An antibody Fv against a bacterial nucleotidyltransferase family protein

The target, a nucleotidyltransferase family protein from Alphaproteobacteria, had this sequence: MTEAVSGRQQAHEPATLTNGRPRRHVRPSVLLERYRNEIRSIVTRHRGANPRVFGSVLRGTDTEDSDLDLLVDPGPGQRMTLFDLSAMFCEIEDLLQIPIDVQTTGGMPTRICEQIEREAQPV

The starting binder was this antibody Fv: VH: QVQLVQSGAEVKKPGSSVKVSCKASGGTFSKRVTSWVRQAPGQGLEWMGGIVAILGFTNYAQKFQGRVTITADESSAYMELSSLRSEDTAVYYCATDTRDPGDYGFHYWGQGTLVTVSS VL: DIQMTQSPSTLSASVGDRVTITCRASQNIDNSLAWYQQKPGKAPNLLIYKASTLHTGVPSRFSGSGSGTEFTLTISSLQPDDLATYYCQQFDYPSTFGQGTKVEVK

Folding the sequences together gives this model.
């Protein structure tokens, strides 16, 4: 019965596709601390706003094999498209060289979206 | 170099469904917006919808909402159009954007798949 | 939805002529616009993206300009190989194409 919004279930594996460069083995929380301003800039450049973290980084349980999970909103008065999300994903992956996930509130099941929105922390 | 190869031409009856496939070689498929674009005989290009497979997001043009389903994995994309009508006779293309972020434009196109809907 | 209106619908010109095709968006799309060339029986080919950036391998006689709502594709000196139909496309949601401009060589 339940289907993921946009026809997708949560991805739990590291991405198998890269930009041709080796994956870093660094905790996402370390990269977040180092690059948070660049992440904010990428999100804004692609009509997004308010990037937040969830998942293992939020819980403080991330390891060198963990993903960085991000939640973004559309920018004020803007519509964020598939093209924006794809570009945002690619630029953040290029910056950090670890597996990442970029989600919007419309891209998650309603109950999960409400919980993540309550708990997610600002980048 | 990414090359997109589509499944072969189909002849369908009204009310049935068609599923067209698009297979990528020489590159990655899952990070890009993969779109389906159709062109009826003698007509212009019409965007149907797209997917970013690695993120699991789809968008559909409102005209096709409820009839089209787009799915994809790392190497292939699929478009299924249901409740076919004669006006759905068209060449269906898959297309992907550039590998460079923010470069909106379909850099790679499949060869097209003719779907003919007739009694 | 954002409508893209191309003009002219059909254009006939001589080899060597400067050709101009216009595309108008019903709303501001900044520079999120691409131009394509399509020859009969073939898939479209990307010419221009971000309104003015020439795609790799496209002859320098092609150029694009404009932002906001009004965009132009220019062929500085028309060649026989340029006989085709040209489309603009915007990348807001949902993405839409112009109706096309068929270019014929006299």
């Amino acid at each position: 019965m339940t289907e993921a919004v946009s026809g997708r279930q949560q991805a739990h594996e590291p991405a198998t596709l890269t930009n041709g460069r080796p994956r870093r083995h660094v905790r996402p929380s370390v990269l977040l601390e180092r690059y948070r301003n660049e992440i904010r800039s990428i999100v804004t450049r692609h009509r997004g706003a308010n990037p937040r973290v969830f998942g293992s980084v939020l819980r403080g349980t991330d390891t060198e094999d963990s993903d960085l999970d991000l939640l973004v909103d559309p920018g004020p008065g803007q519509r964020m498209t598939l093209f924006d999300l794809s570009a945002m994903f690619c630029e953040i992956e290029d910056l950090l060289q670890i597996p990442i996930d970029v989600q919007t509130t419309g891209g998650m099941p309603t109950r999960i979206c409400e919980q993540i929105e309550r708990e997610a922390q600002p980048v | 170099q990414v090359q997109l190869v589509q499944s072969g031409a189909e002849v369908k009856k009204p009310g049935s469904s068609v599923k067209v496939s698009c297979k990528a070689s020489g590159g990655t498929f899952s990070k890009r917006v993969t779109s389906w674009v159709r062109q009826a005989p003698g007509q212009g290009l019409e965007w149907m919808g797209g997917i970013v497979a690695i993120l699991g997001f789809t968008n559909y043009a409102q005209k096709f909402q409820g009839r089209v389903t787009i799915t994809a994995d790392e190497s292939s994309a699929y478009m299924e159009l249901s409740s076919l009508r004669s006006e759905d006779t068209a060449v269906y293309y898959c297309a992907t954007d550039t590998r460079d972020p923010g470069d909106y434009g379909f850099h790679y196109w499949g060869q097209g798949t003719l779907v003919t809907v007739s009694s | 939805d954002i409508q893209m209106t191309q003009s002219p619908s059909t254009l006939s010109a001589s080899v060597g002529d400067r050709v101009t095709i216009t595309c108008r968006a019903s709303q501001n799309i900044d520079n999120s616009l691409a131009w394509y060339q399509q020859k009969p029986g073939k898939a479209p080919n990307l010419l221009i993206y971000k309104a003015s950036t020439l795609h790799t391998g496209v002859p320098s006689r092609f150029s694009g300009s404009g932002s906001g709502t009004e965009f132009t594709l220019t062929i500085s000196s028309l060649q026989p190989d340029d006989l085709a139909t040209y489309y603009c496309q915007q990348f807001d949601y949902p993405s839409t194409f112009g109706q096309g401009t068929k270019v014929e060589v006299k």

The site centred on a target helix bearing L82, F83, L85, S86 and F89, flanked by a strand around Q103 and by loop residues R47 and R79. Initially, heavy-chain CDR-H2 covered L82, L85 and F89, while CDR-H3 and light-chain CDR-L3 met at F83. Binder residues carry H: or L: and are numbered sequentially along each chain; target residues have no prefix. All structures and binding effects here are model predictions, not experimental findings.

The verdict on trial 1, H:S30->Q with H:I51->P, was greatly reduced predicted binding. H:S30, in CDR-H1, had made no lasting contact, and H:I51, in CDR-H2, had only grazed L82. Yet the binder settled differently, and H:K31 lost S86, F89 and its salt bridge to E93. Proline may have distorted the base of CDR-H2.

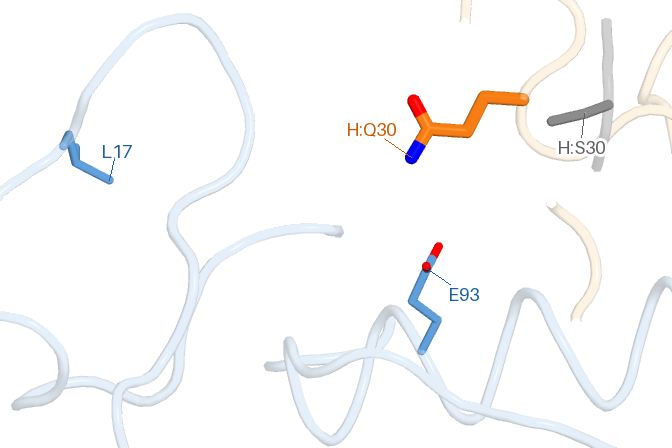
H:S30->Q near L17 and E93, with the old side chain gray, the new one orange and target residues blue. The close-ups each come from a single predicted structure, whose polar contacts are dashed; the description keeps to bonds found in a majority of the models.

Trial 2 combined H:I54->W, H:L55->Q, H:T58->H and L:Y93->Q, for a predicted loss of affinity. At the CDR-H2 tip, tryptophan left F89, and H:Q55 traded contacts with L85, F89 and V102 for a hydrogen bond to D101. That bond probably could not repay the lost nonpolar burial.

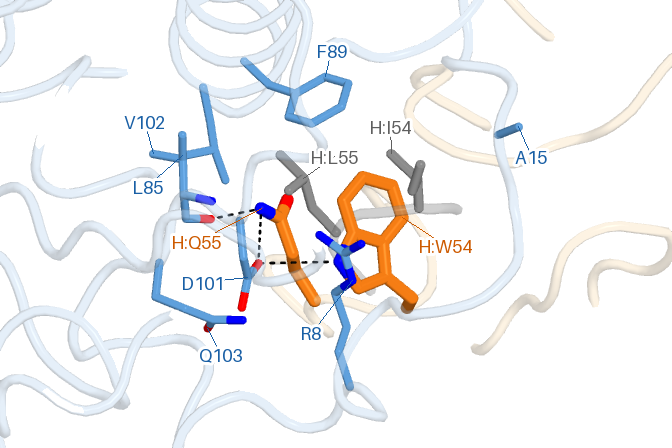
H:L55->Q and H:I54->W with L85, F89, D101, V102 and Q103.

Trial 3 tested H:D97->T and L:D92->Y on the target: a probable improvement. In CDR-H3, threonine reached F83, which the aspartate had not. In CDR-L3, tyrosine lay against R47 in place of a salt bridge. Removing a charge near F83 and offering arginine an aromatic face could both have helped. This became the current lead.

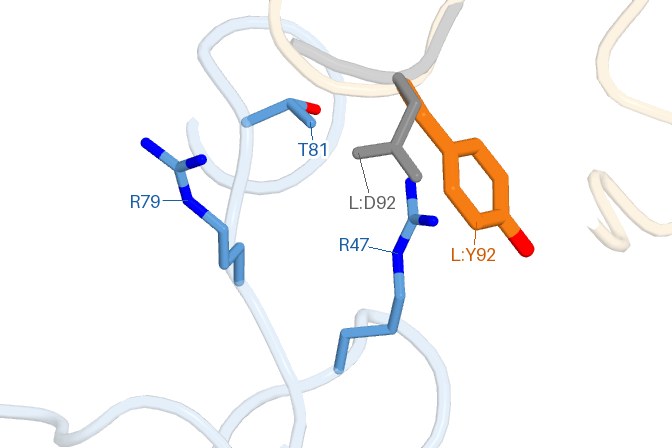
L:D92->Y with R47, R79 and T81.

In trial 4, binding under H:G50->R and H:R99->D was predicted to be severely impaired. Aspartate lost the CDR-H3 contact with N19, while arginine at the base of CDR-H2 only brushed L82 and F83. The binder moved and H:K31 lost its hold on the helix, perhaps because arginine needed room that glycine had left free.

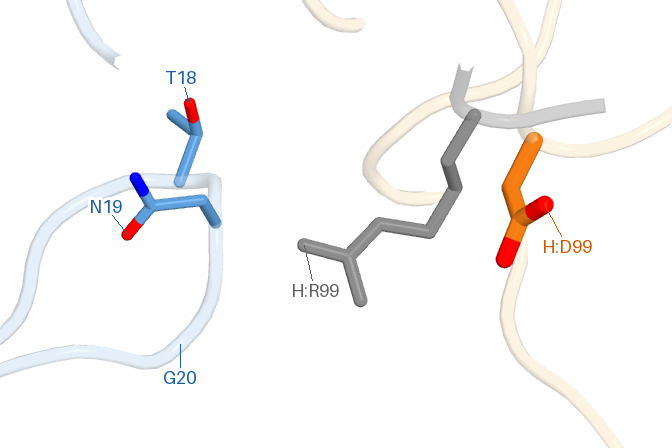
H:R99->D with T18, N19 and G20.

Trial 5 introduced H:P101->R and L:Y92->D, and modelled affinity worsened. The salt bridge to R47 returned, but CDR-H3 gave up proline's contacts with C90 and E91 for a marginal one with A87. Restoring the ion pair was therefore not enough in this combination.

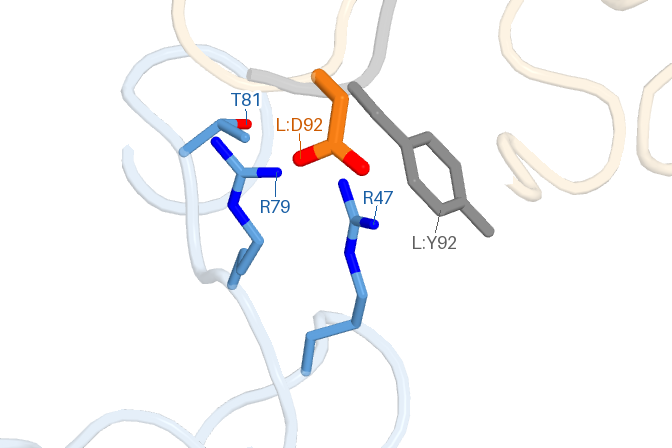
L:Y92->D with R47, R79 and T81.

The variant in trial 6, H:N59->S with L:F91->E, was judged a roughly equivalent binder by the model. Serine let go of L82, but H:F57 picked it up, possibly compensating. Glutamate still lay against F83 as phenylalanine had. Neither mutation was kept.

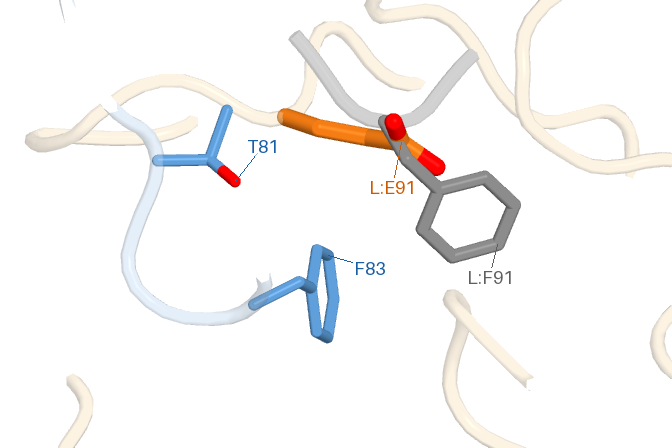
L:F91->E with T81 and F83.

For trial 7, with H:V52->I, H:F57->N, H:T97->K and H:Y104->R, the verdict was essentially unchanged predicted binding. Isoleucine extended its reach from L82 to L85 and S86, and arginine formed a salt bridge with D84 while staying against F83. However, H:N57 retained only L85, H:K97 drew back from F83, and H:I54 lost F89. Gains and losses apparently cancelled, and the current lead stood.

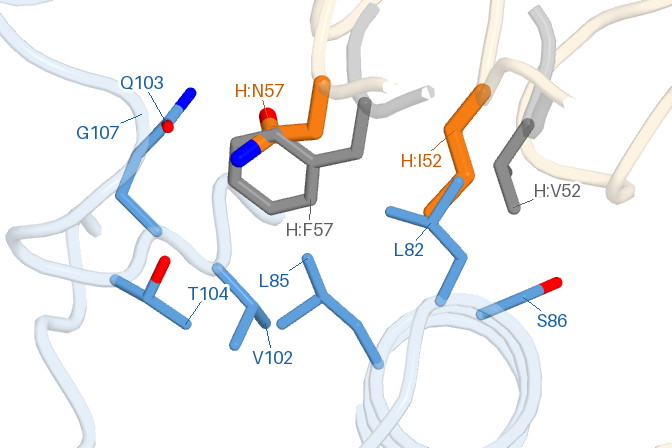
H:F57->N and H:V52->I with L82, L85, S86, Q103, T104 and G107.

Trial 8 brought H:G50->N, H:I51->L, H:I54->M and H:T58->V, with a predicted affinity loss. Methionine kept F89 and added R21, but the binder repositioned and H:V33 lost L82. The other mutated positions had scarcely met the target, so their effect may have been on the shape of CDR-H2.

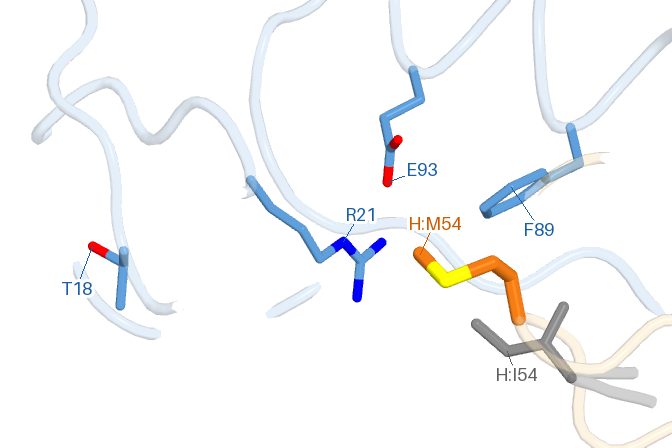
H:I54->M with T18, R21, F89 and E93.

Trial 9 set H:F57->T and H:R99->L against the target: a probable improvement. Phenylalanine had spread across L85, Q103, T104 and G107; threonine sat against L82 and L85, and the H:L55 backbone gained a hydrogen bond to Q103. The smaller side chain may have let the loop approach the strand. H:L99 gave up N19 and only skimmed C90. Both mutations entered the current lead.

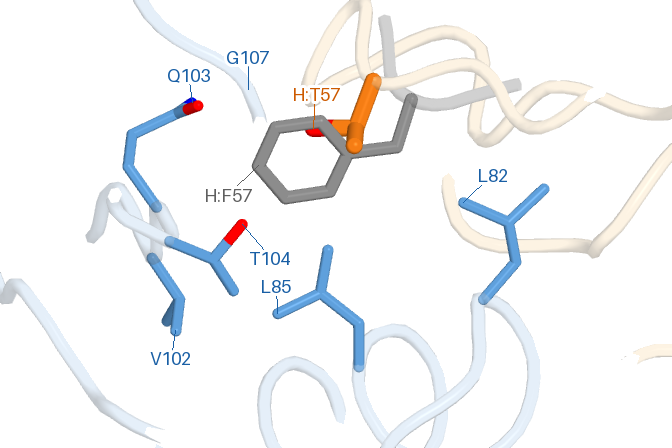
H:F57->T with L82, L85, Q103, T104 and G107.

Under H:L55->P and H:G102->P, in trial 10, computed binding was strongly impaired. H:P55 still touched Q103 but lost L85, F89 and the backbone hydrogen bond. Proline has neither leucine's reach nor an amide hydrogen, which could account for this. H:P102 made a new contact with C90, though it may also have strained CDR-H3.

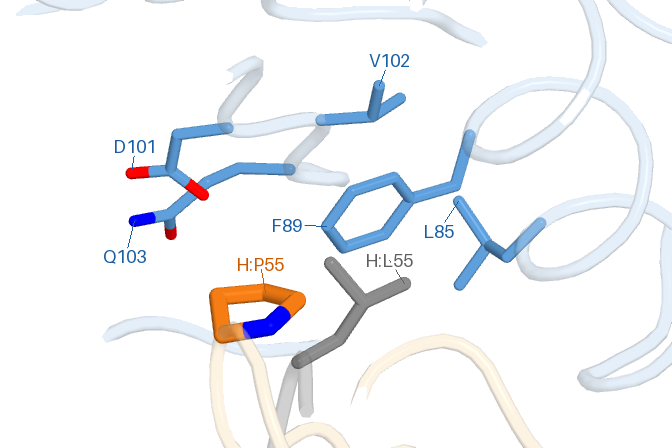
H:L55->P with L85, F89 and Q103.

Trial 11 introduced L:F91->A and L:Y93->S, and predicted affinity fell. Alanine still touched F83, with less surface to offer, and serine largely lost tyrosine's contact with R79. H:L55 also slipped from L85, suggesting that trimming CDR-L3 loosened the wider interface.

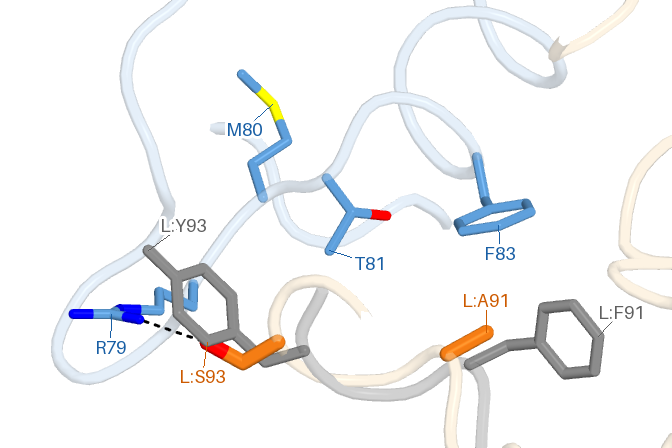
L:Y93->S and L:F91->A with R79, T81 and F83.

The trial 12 variant carried H:R32->W, H:V52->L, H:T57->R and H:Y104->L, and was modelled as an impaired binder. Position H:32 stayed clear of the target, and H:L104 kept F83. H:L52 moved from L82 to L85 and S86, while H:R57 left L82 and L85 to hydrogen-bond with T104. These larger neighbours may have displaced H:L55, which lost L85 and Q103.

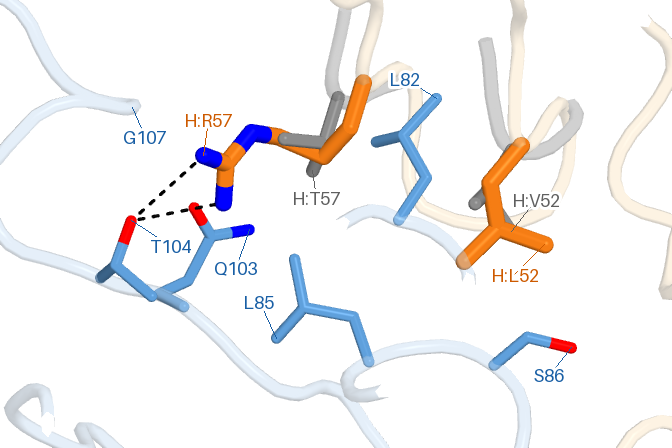
H:T57->R and H:V52->L with L82, L85, S86, Q103 and T104.

The verdict on trial 13, comprising H:I51->L, L:Q27->R, L:F91->V and L:Y92->F, was sharply reduced predicted binding. In CDR-L1, the new arginine came close to R79, a likely source of repulsion. L:F92 touched R47, R79 and T81 but lacked the backbone hydrogen bond to R47 seen with tyrosine. L:V91 kept F83, while H:N59 lost L82 and L:Y93 lost R79.

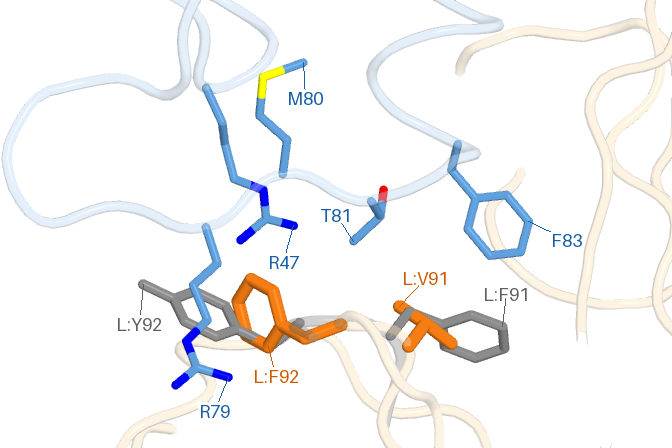
L:Y92->F and L:F91->V with R47, R79, T81 and F83, the old binder overlaid on the new pose.

Trial 14 combined H:I54->L, H:L55->H, H:T57->R and L:Y92->G, giving a predicted drop in affinity. Histidine and arginine hydrogen-bonded to Q103 and T104, respectively, but H:L54 left F89, H:H55 left L85, and glycine abandoned R47. Polar bonds to the strand again seemed a poor exchange for close side-chain packing.

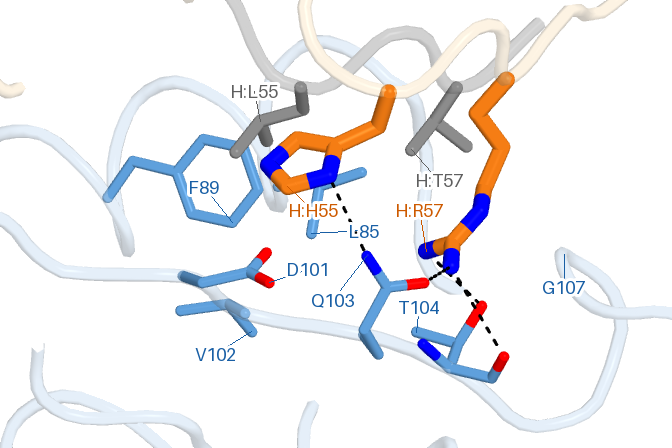
H:L55->H and H:T57->R with L85, F89, Q103, T104 and G107.

Trial 15 tested H:I54->T and H:Y104->F on the target: a probable impairment. The new residues kept their partners, F89 and F83, although H:K31 lost F89. The contacts explained little; a hydroxyl beside F89 or a wholly nonpolar side chain near D84 might have been unfavourable.

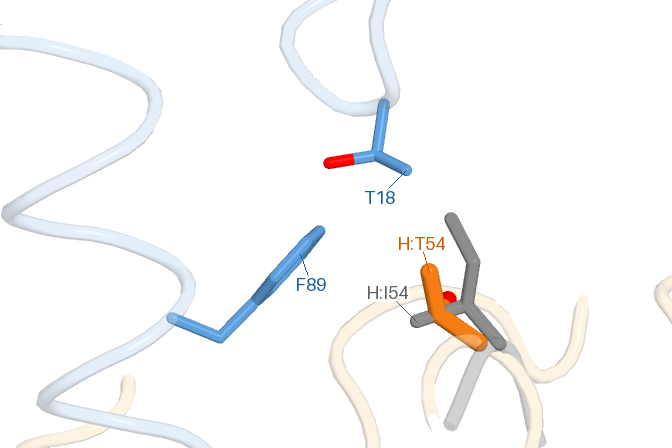
H:I54->T with T18 and F89.

In trial 16, binding under H:I54->V, H:Y104->K, H:F106->Y and L:S95->V was predicted to improve. H:V54 kept F89, H:K104 and H:Y106 stayed against F83, and L:V95 newly approached it. Valine preserved isoleucine's nonpolar branching, and lysine might have suited the nearby D84, but the nearly unchanged contacts did not identify a cause. All four mutations were kept.

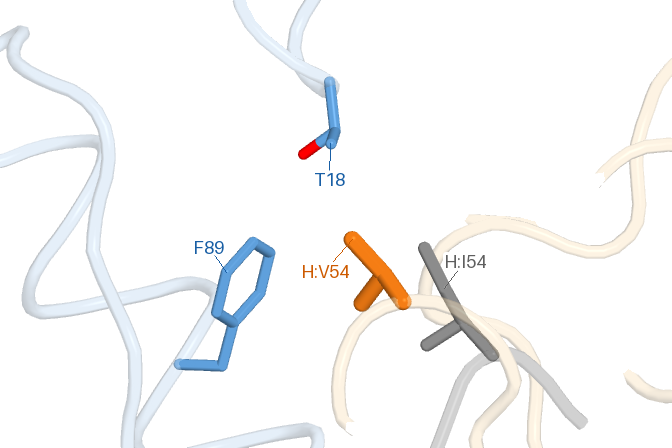
H:I54->V with T18 and F89.

This variant was the best overall, with a confidently modelled interface and far better predicted binding than the start. It carried the mutations of trials 3, 9 and 16: VH: QVQLVQSGAEVKKPGSSVKVSCKASGGTFSKRVTSWVRQAPGQGLEWMGGIVAVLGTTNYAQKFQGRVTITADESSAYMELSSLRSEDTAVYYCATTTLDPGDKGYHYWGQGTLVTVSS VL: DIQMTQSPSTLSASVGDRVTITCRASQNIDNSLAWYQQKPGKAPNLLIYKASTLHTGVPSRFSGSGSGTEFTLTISSLQPDDLATYYCQQFYYPVTFGQGTKVEVK

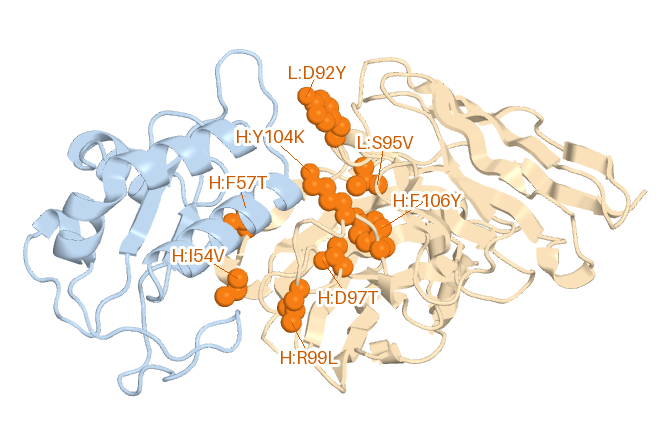
The final complex, with the target pale blue, the binder pale orange and side chains changed from the start as orange spheres.

The predictions favoured close, largely nonpolar coverage of the target helix, though no mutation was tested alone. Around L82, L85 and F89, they favoured valine at H:33, H:52 and H:54, leucine at H:55 and threonine at H:57, with the last two also hydrogen-bonding to Q103. H:K31 held S86 and F89, and H:P101 covered A87 and C90. F83 was surrounded by the rings of L:F91 and H:Y106 and by H:K104, where a positive charge kept better company than leucine or phenylalanine. R47 and R79 were best served by tyrosines at L:92 and L:93.

The predictions discouraged variants that replaced H:G50, H:I51 or H:L55, placed arginine at H:57, put a positive charge near R79, or stripped the CDR-L3 rings. On this target, a new hydrogen bond or salt bridge was not expected to pay for lost packing against the helix.